# Fitting a helical minibinder to an acidic site with a nonpolar patch

A site that mixes acidic side chains, nonpolar groups and exposed loop backbone poses a chemical problem: a binder must cover the greasy parts without stripping water from polar groups that find no new partner. Here that site belonged to a hybrid cluster protein-associated redox disulfide domain protein from Lachnospiraceae. All structures and binding effects described here were computed, and none was measured.

Target sequence: MEDFEYEEGPVGSEDLIGEIANMYPETQDFLSSLGMHCFGCAAAGAETLAEACRVHGLNTFKVKRELNRIITENPA

Starting minibinder, 75 residues: SAMVAFAMRAIKRALGPNYERYKEPLARIEAVLEQAPSPDEAERQAEEILKEFEPGHREIVRTNLQHYFRAVRAQ

This is the structural model for those sequences.
């Protein structure tokens, strides 16, 4: 059994799509590819990652994992 | 600000259970991000506070702060 307590990625499922896109511009193309295009729009940008995934029929954990992978591969 | 709040959430997530050890110095880092007159000054002051962290935890925090400073400087 694994017992890991840290090295969670910077993006959480409760973070707003607009916040993620703003903090990590490198994620914008991937988010767009999932149908999440309006990052500054109150309706789209104000959804949490979990809400957006639910609306689009996507697995939140897989999307979150891919976002965090993209961020790790693009160090500041 | 919203960007500072996001950065602090990301740091808390990355530190996991170790966050409890560093609540006080992280509160001081948060204040630096909110109050410093420039990103360069904020980064300098935050690096001084990071000396209080164990090296591994310090790198976790620094990595997240670097993304924050990149975002702020891109504004």
């Amino acid at each position: 059994m694994e017992d890991f307590e840290y090295e969670e990625g910077p993006v959480g499922s409760e973070d707003l799509i607009g916040e993620i896109a703003n903090m990590y511009p490198e994620t914008q193309d991937f988010l767009s590819s999932l149908g999440m295009h309006c990052f500054g729009c109150a309706a789209a940008g104000a959804e949490t990652l979990a809400e957006a995934c639910r609306v689009h029929g996507l697995n939140t954990f897989k999307v979150k994992r891919e976002l965090n992978r993209i961020i790790t591969e693009n160090p500041a | 600000s919203a960007m500072v709040a996001f950065a602090m959430r990301a740091i808390k997530r990355a530190l996991g259970p170790n966050y409890e050890r560093y609540k006080e110095p992280l509160a001081r880092i948060e204040a630096v991000l909110e109050q410093a007159p420039s990103p360069d000054e904020a980064e300098r002051q935050a690096e001084e506070i990071l000396k209080e962290f164990e090296p591994g935890h310090r790198e976790i925090v620094r990595t997240n702060l670097q993304h924050y400073f990149r975002a702020v400087r891109a504004q």

Target residues are always labelled as such, and all others belong to the binder.

The starting design, which served as the first lead, met the target through helices 1 and 4. On helix 1, F6 lay against target D15, E19, M23 and Y24, and R9 formed salt bridges with target D15 and E19. R13 paired with target E14 and D15 and hydrogen-bonded to the backbone of target P10. On helix 4, R70 bonded to the backbone of target M23 and N74 and paired with target E26. M3 and A71 both touched target M23.

## 1. Mutant at positions 6, 68 and 70

Replacing F with W at position 6, Y with F at position 68 and R with L at position 70 was predicted to diminish binding sharply. No reliable pose emerged, so the new contacts were unknown. Tryptophan may have been too large for the space beside target M23 and Y24, and leucine could not reproduce the salt bridge to target E26.

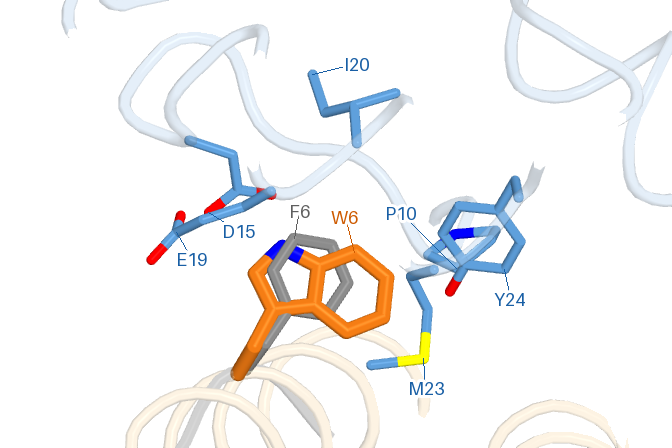
F to W at position 6, overlaid on the earlier pose near target E19, M23 and Y24, with the old side chain gray, the new one orange and target residues blue. These views use one predicted model apiece and draw its polar contacts as dashes; the text follows the consensus of the predictions, so the two can differ.

## 2. Mutant at positions 6 and 9

F to R at position 6 and R to H at position 9 greatly diminished predicted binding. The complex could not be modelled with confidence. Although arginine can suit an acidic surface, here it displaced a ring that covered nonpolar atoms. Histidine, short and mostly neutral, was probably a poor partner for target D15 and E19.

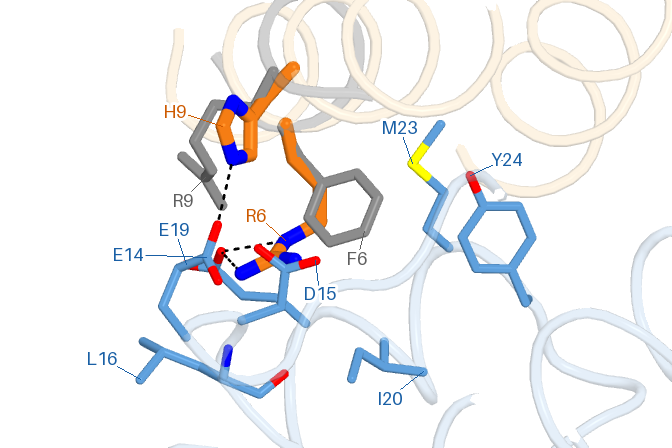
F to R at position 6 and R to H at position 9, with target D15, E19, M23 and Y24.

## 3. Mutant at positions 18, 64 and 71

This mutant combined N to E at position 18, N to V at position 64 and A to I at position 71, and was predicted to diminish binding severely. Its placement was uncertain. In the current lead, N18 on helix 2 had no lasting contact, N64 grazed target P10, and A71 sat against target M23. Branched isoleucine may have crowded that close approach, though its effect was not isolated.

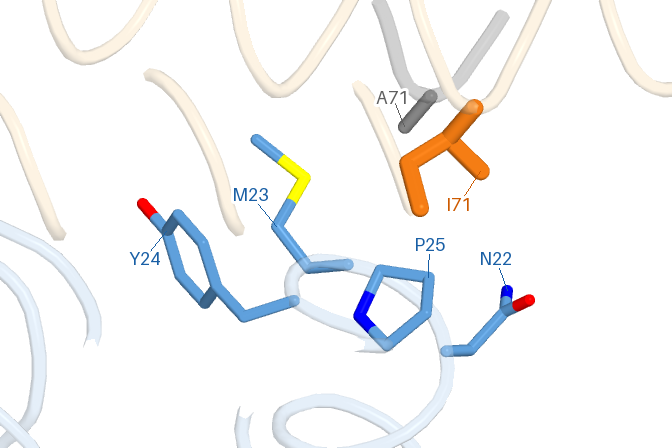
A to I at position 71, with target N22, M23, Y24 and P25.

## 4. Mutant at positions 14 and 66

A to N at position 14 and Q to R at position 66 were predicted to boost binding greatly. A14, on helix 1, had only brushed target E8, whereas N14 rested against it and hydrogen-bonded to the backbone of target G9. Q66 had skimmed target A76, and R66 found no steady partner.

Elsewhere, R13 gained a backbone bond to target G9 and left target V11, while H67 exchanged target A76 for target P10. R70 traded its backbone bond to target M23 for one to target I71. An amide suits exposed backbone, so N14 plausibly anchored the loop, but R66 may also have helped through long-range attraction to the acidic target. This mutant became the current lead, carrying both replacements forward.

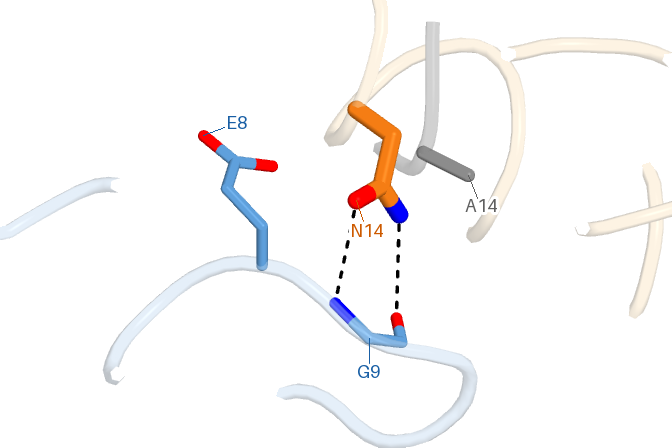
A to N at position 14, with target E8 and G9.

## 5. Mutant at positions 3, 10 and 13

Predicted binding diminished steeply with M to Y at position 3, A to I at position 10 and R to E at position 13. No dependable pose was found. R13 had bonded to the backbone of target G9 and P10 and paired with target D15, which glutamate would be expected to repel. The larger residues at positions 3 and 10 may also have crowded target M23 and P10, respectively.

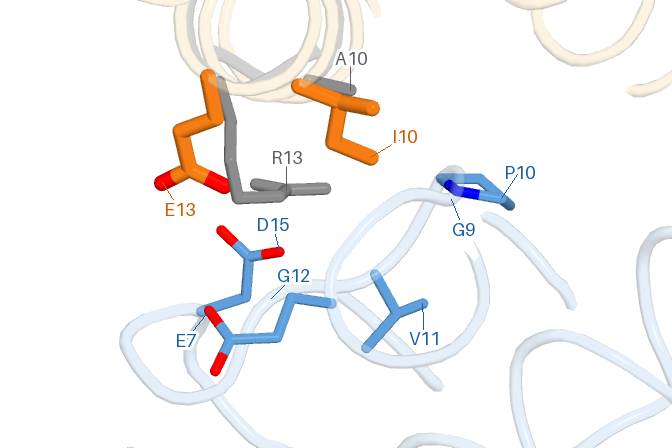
R to E at position 13 and A to I at position 10, overlaid on the earlier pose near target G9, P10 and D15.

## 6. Mutant at positions 13 and 64

R to P at position 13, paired with N to H at position 64, was predicted to diminish binding heavily. The model gave no trustworthy arrangement. Proline lacks arginine's charge and hydrogen-bond donors, and it could have distorted helix 1. N64 had only skimmed target G9 and P10, leaving histidine's role unclear.

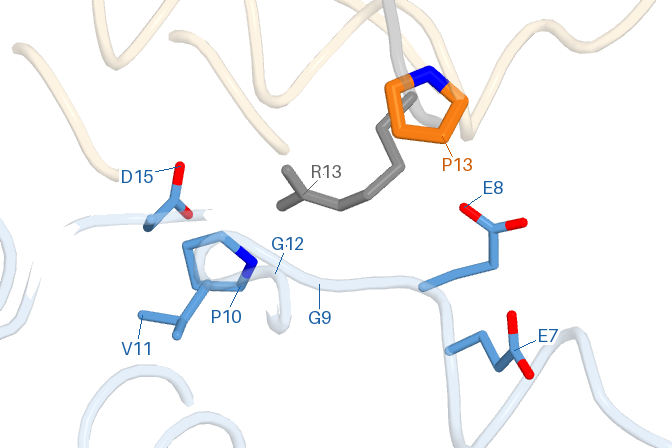
R to P at position 13, overlaid on the earlier pose near target G9, P10, G12 and D15.

## 7. Mutant at positions 6, 14 and 68

Together, F to H at position 6, N to G at position 14 and Y to V at position 68 diminished predicted binding. H6 stayed against target M23 and Y24 and hydrogen-bonded to the latter, but lost the contacts of F6 with target D15, E19 and I20. G14 let go of the target loop, while V68 settled against target M23. The new contacts apparently did not repay what helix 1 gave up.

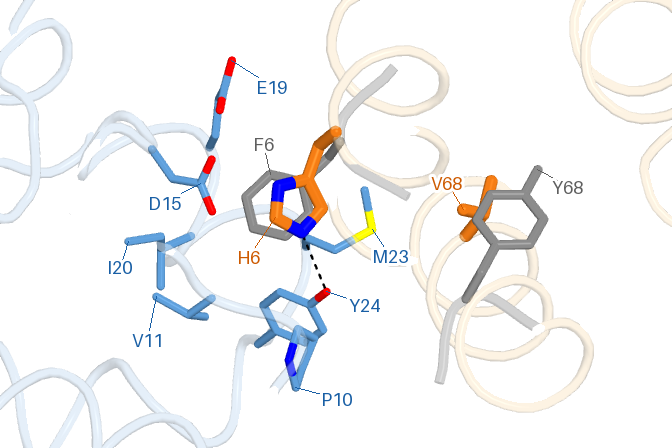
F to H at position 6 and Y to V at position 68, with target I20, M23 and Y24.

## 8. Mutant at positions 9, 14 and 75

R to Y at position 9, N to L at position 14 and Q to H at position 75 were predicted to diminish binding strongly. Y9 lost the salt bridges to target D15 and E19, and L14 touched target G9 and P10 without asparagine's backbone bond. The binder shifted, and new hydrogen bonds joined the terminal H75 to target N22, N64 to target Y24 and H67 to target E26. These seemingly could not replace the lost polar anchors.

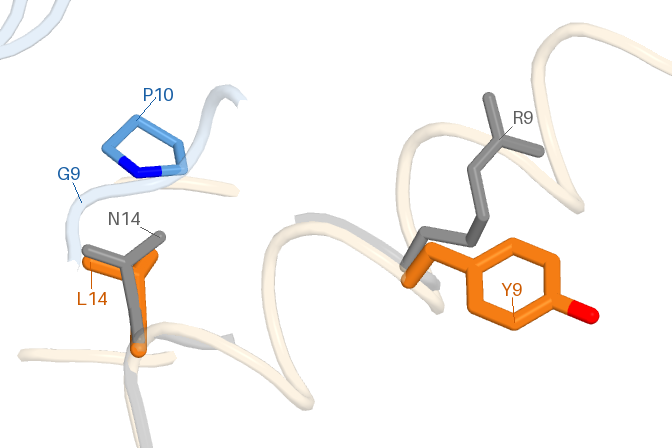
N to L at position 14 and R to Y at position 9, with the old binder overlaid on the new pose near target G9 and P10.

## 9. Mutant at positions 70 and 71

With R to Y at position 70 and A to L at position 71, computed binding was greatly diminished. The pose was unresolved. R70 had bonded to the backbone of target I71 and touched target A76, a reach that rigid tyrosine might not match. Leucine, like isoleucine in mutant 3, may have been too bulky beside target M23.

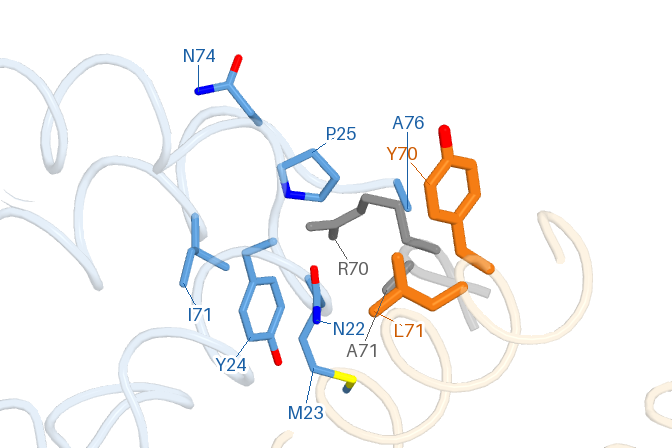
R to Y at position 70 and A to L at position 71, with target M23, I71 and A76.

## 10. Mutant at positions 9, 14 and 70

The combination of R to H at position 9, N to K at position 14 and R to L at position 70 was predicted to diminish binding drastically. No credible complex was available to inspect. The old residues had paired with target D15 and E19 and bonded to the backbone of target G9 and I71, so polar contacts on both helices were probably disrupted at once.

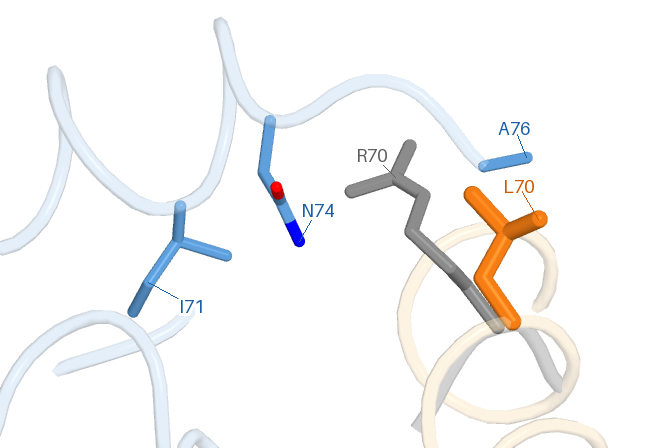
R to L at position 70, overlaid on the earlier pose near target I71, N74 and A76.

## 11. Mutant at positions 67 and 70

H to Y at position 67 and R to W at position 70 diminished modelled binding by a wide margin. Y67 kept histidine's contacts with target P10 and T72 but lost target Y24 and I71. W70 leaned on target P75 and lacked arginine's bond to the backbone of target I71. Although A74 gained contact with target A76, the larger rings appeared to fit this edge of the site poorly.

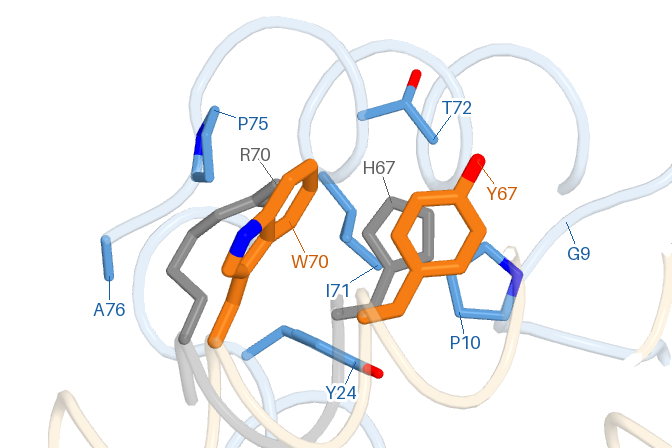
H to Y at position 67 and R to W at position 70, with target P10, Y24, I71, T72 and P75.

## 12. Mutant at positions 14 and 64

N to Q at position 14 and N to D at position 64 left predicted binding essentially unchanged. In a shifted pose, Q14 lay against target G9 and P10 without the backbone bond, and R13 also lost its bond to target G9. Position 64, previously marginal, now hydrogen-bonded to target Y24. Gains and losses may have cancelled, and the current lead was retained.

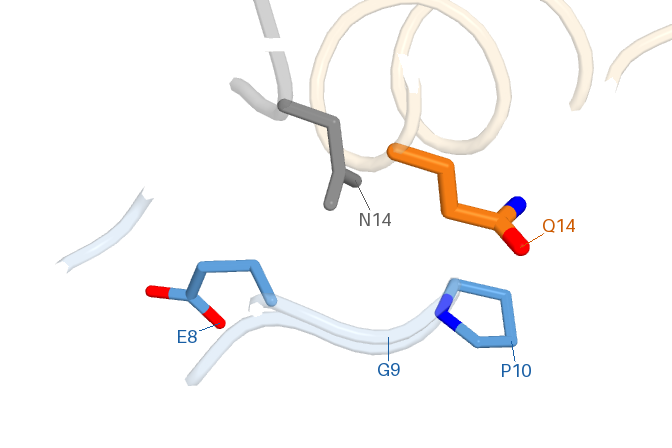
N to Q at position 14, with target E8, G9 and P10.

## 13. Mutant at positions 6, 13 and 14

A mutant carrying F to Y at position 6, R to M at position 13 and N to H at position 14 was predicted to diminish binding sharply. It could not be placed reliably. Methionine could supply neither the salt bridge nor the backbone bonds of R13, and tyrosine's hydroxyl may have been hard to accommodate near target I20 and M23.

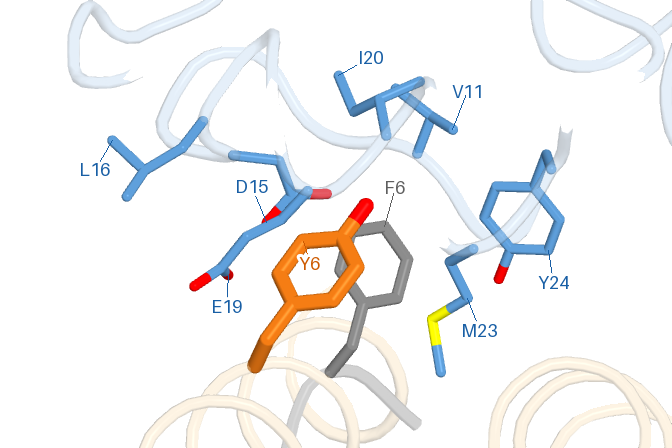
F to Y at position 6, with target D15, E19, I20, M23 and Y24.

## 14. Mutant at positions 6 and 70

Expected binding diminished severely after F to N at position 6 and R to K at position 70. No convincing pose resulted. Small, polar asparagine probably left much of the patch around target I20, M23 and Y24 uncovered. Lysine preserved the charge at position 70, but whether it would be tolerated alone remained unknown.

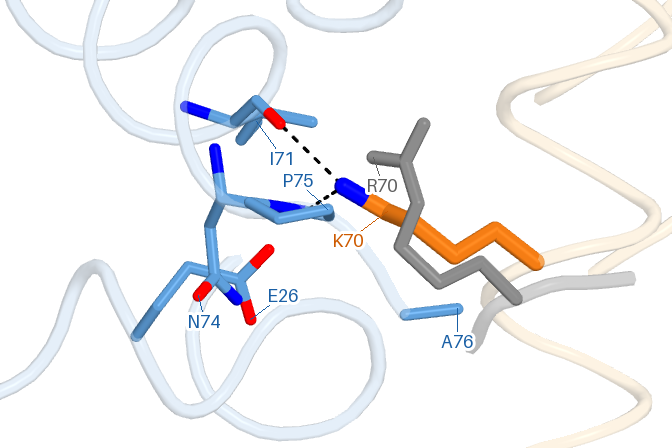
R to K at position 70, with target E26, I71, N74, P75 and A76.

## 15. Mutant at positions 2, 3 and 74

A to G at position 2, M to F at position 3 and A to R at position 74 were predicted to boost binding. Where A74 had made no steady contact, R74 reached from the end of helix 4 to pair with target E26 and bond to the backbone of target M23. F3 kept methionine's contact with target M23 and added target N22, while position 2 stayed off the interface. F6 also gained target V11, and R13 formed a salt bridge with target E8.

Both the new charge pairing and the broader ring could have contributed. The mutant became the current lead, with all three replacements retained.

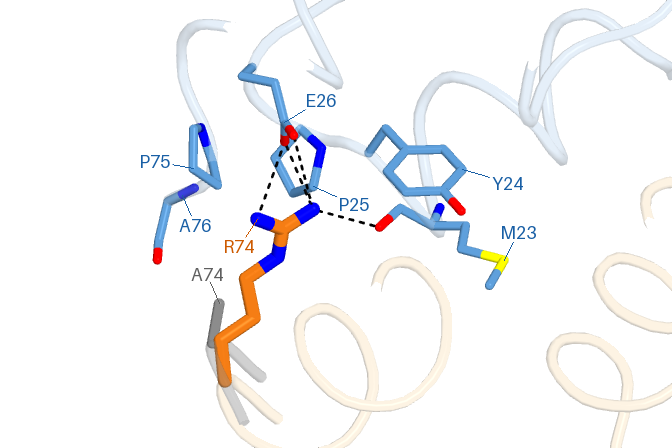
A to R at position 74, with target M23, Y24, P25 and E26.

## 16. Mutant at positions 7, 40 and 46

A to L at position 7, D to E at position 40 and A to V at position 46 were predicted to diminish binding. Position 7 on helix 1 and the others on helix 3 had no persistent target contact before or after, so the contacts did not explain the result.

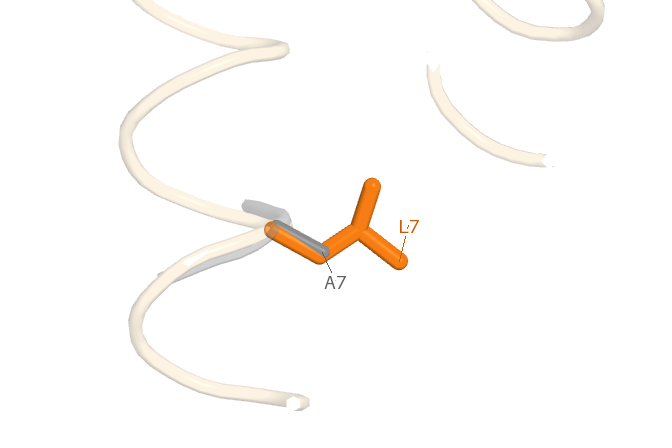
A to L at position 7, with no target residue near enough to be drawn.

## 17. Mutant at positions 6, 13 and 70

F to M at position 6, R to N at position 13 and R to M at position 70 greatly diminished computed binding. M6 retained much of the ring's footprint but lost target V11 and Y24. N13 merely brushed target E8, giving up arginine's salt bridges and backbone bonds, and R9 separated from target E19. M70 still touched target P75 and added target A76, which made the losses on helix 1 the likelier cause.

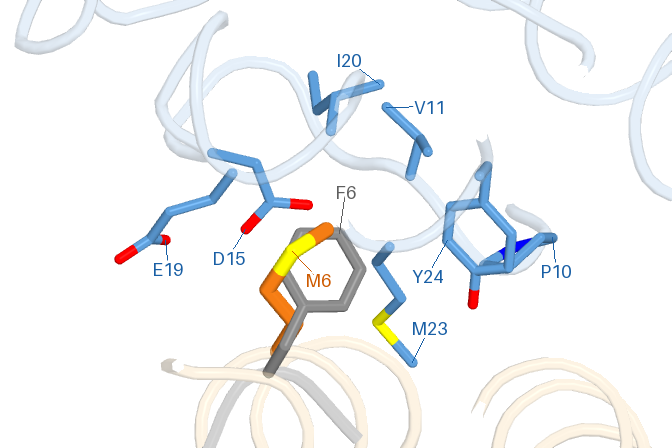
F to M at position 6, with target V11, I20, M23 and Y24.

## 18. Mutant at positions 39 and 63

Predicted binding held about level with P to A at position 39 and T to N at position 63. These positions, on helices 3 and 4, did not steadily engage the target in either design. R13 lost its salt bridge to target E8, suggesting that this particular pairing was dispensable. Neither replacement was carried forward.

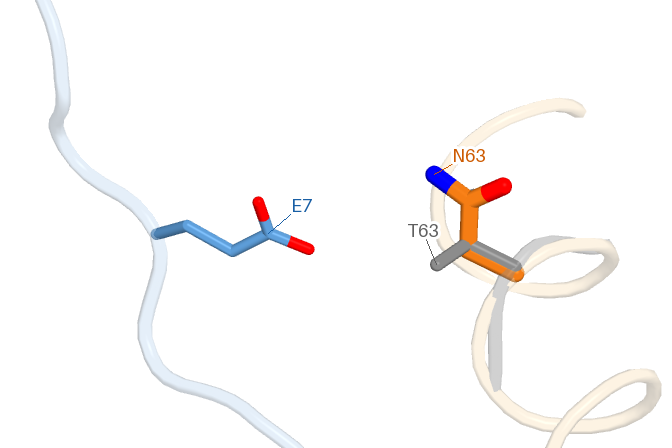
T to N at position 63, with target E7.

## What the predictions favored

Mutant 15 was the best design overall, with predicted binding far above that of the start. It carried A to G at position 2, M to F at position 3, A to N at position 14, Q to R at position 66 and A to R at position 74.

Final sequence: SGFVAFAMRAIKRNLGPNYERYKEPLARIEAVLEQAPSPDEAERQAEEILKEFEPGHREIVRTNLRHYFRAVRRQ

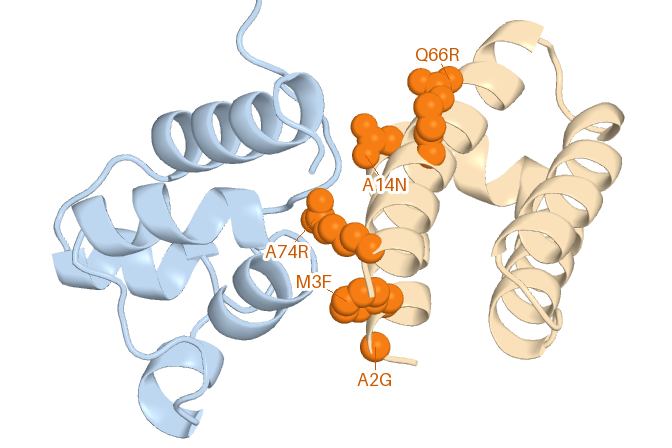
The whole final complex, with the target pale blue, the binder pale orange and side chains that differ from the start as orange spheres.

Because every mutant combined replacements, preferences at single positions remained inferences. At the center, the predictions favored phenylalanine at position 6 over target I20, M23 and Y24, with F3, Y68 and a small A71 gathered around target M23. A10 and H67 covered target P10.

Around that center, they favored side chains that could pair with acids or donate hydrogen bonds to backbone. Arginine served at position 9 for target D15 and E19, at position 13 for target D15 and the adjoining loop, and at position 74 for target E26. An amide suited position 14: asparagine bonded to target G9, and glutamine was tolerated alongside D64. Arginine also remained the safest choice at position 70, although its final contact was only with target P75.

The predictions argued against replacing F6, removing or reversing the charge of the interface arginines, and adding bulk at positions 10, 67 or 71. They favored a closely fitted nonpolar center, bordered by arginines and an amide that met the target's acids and exposed backbone.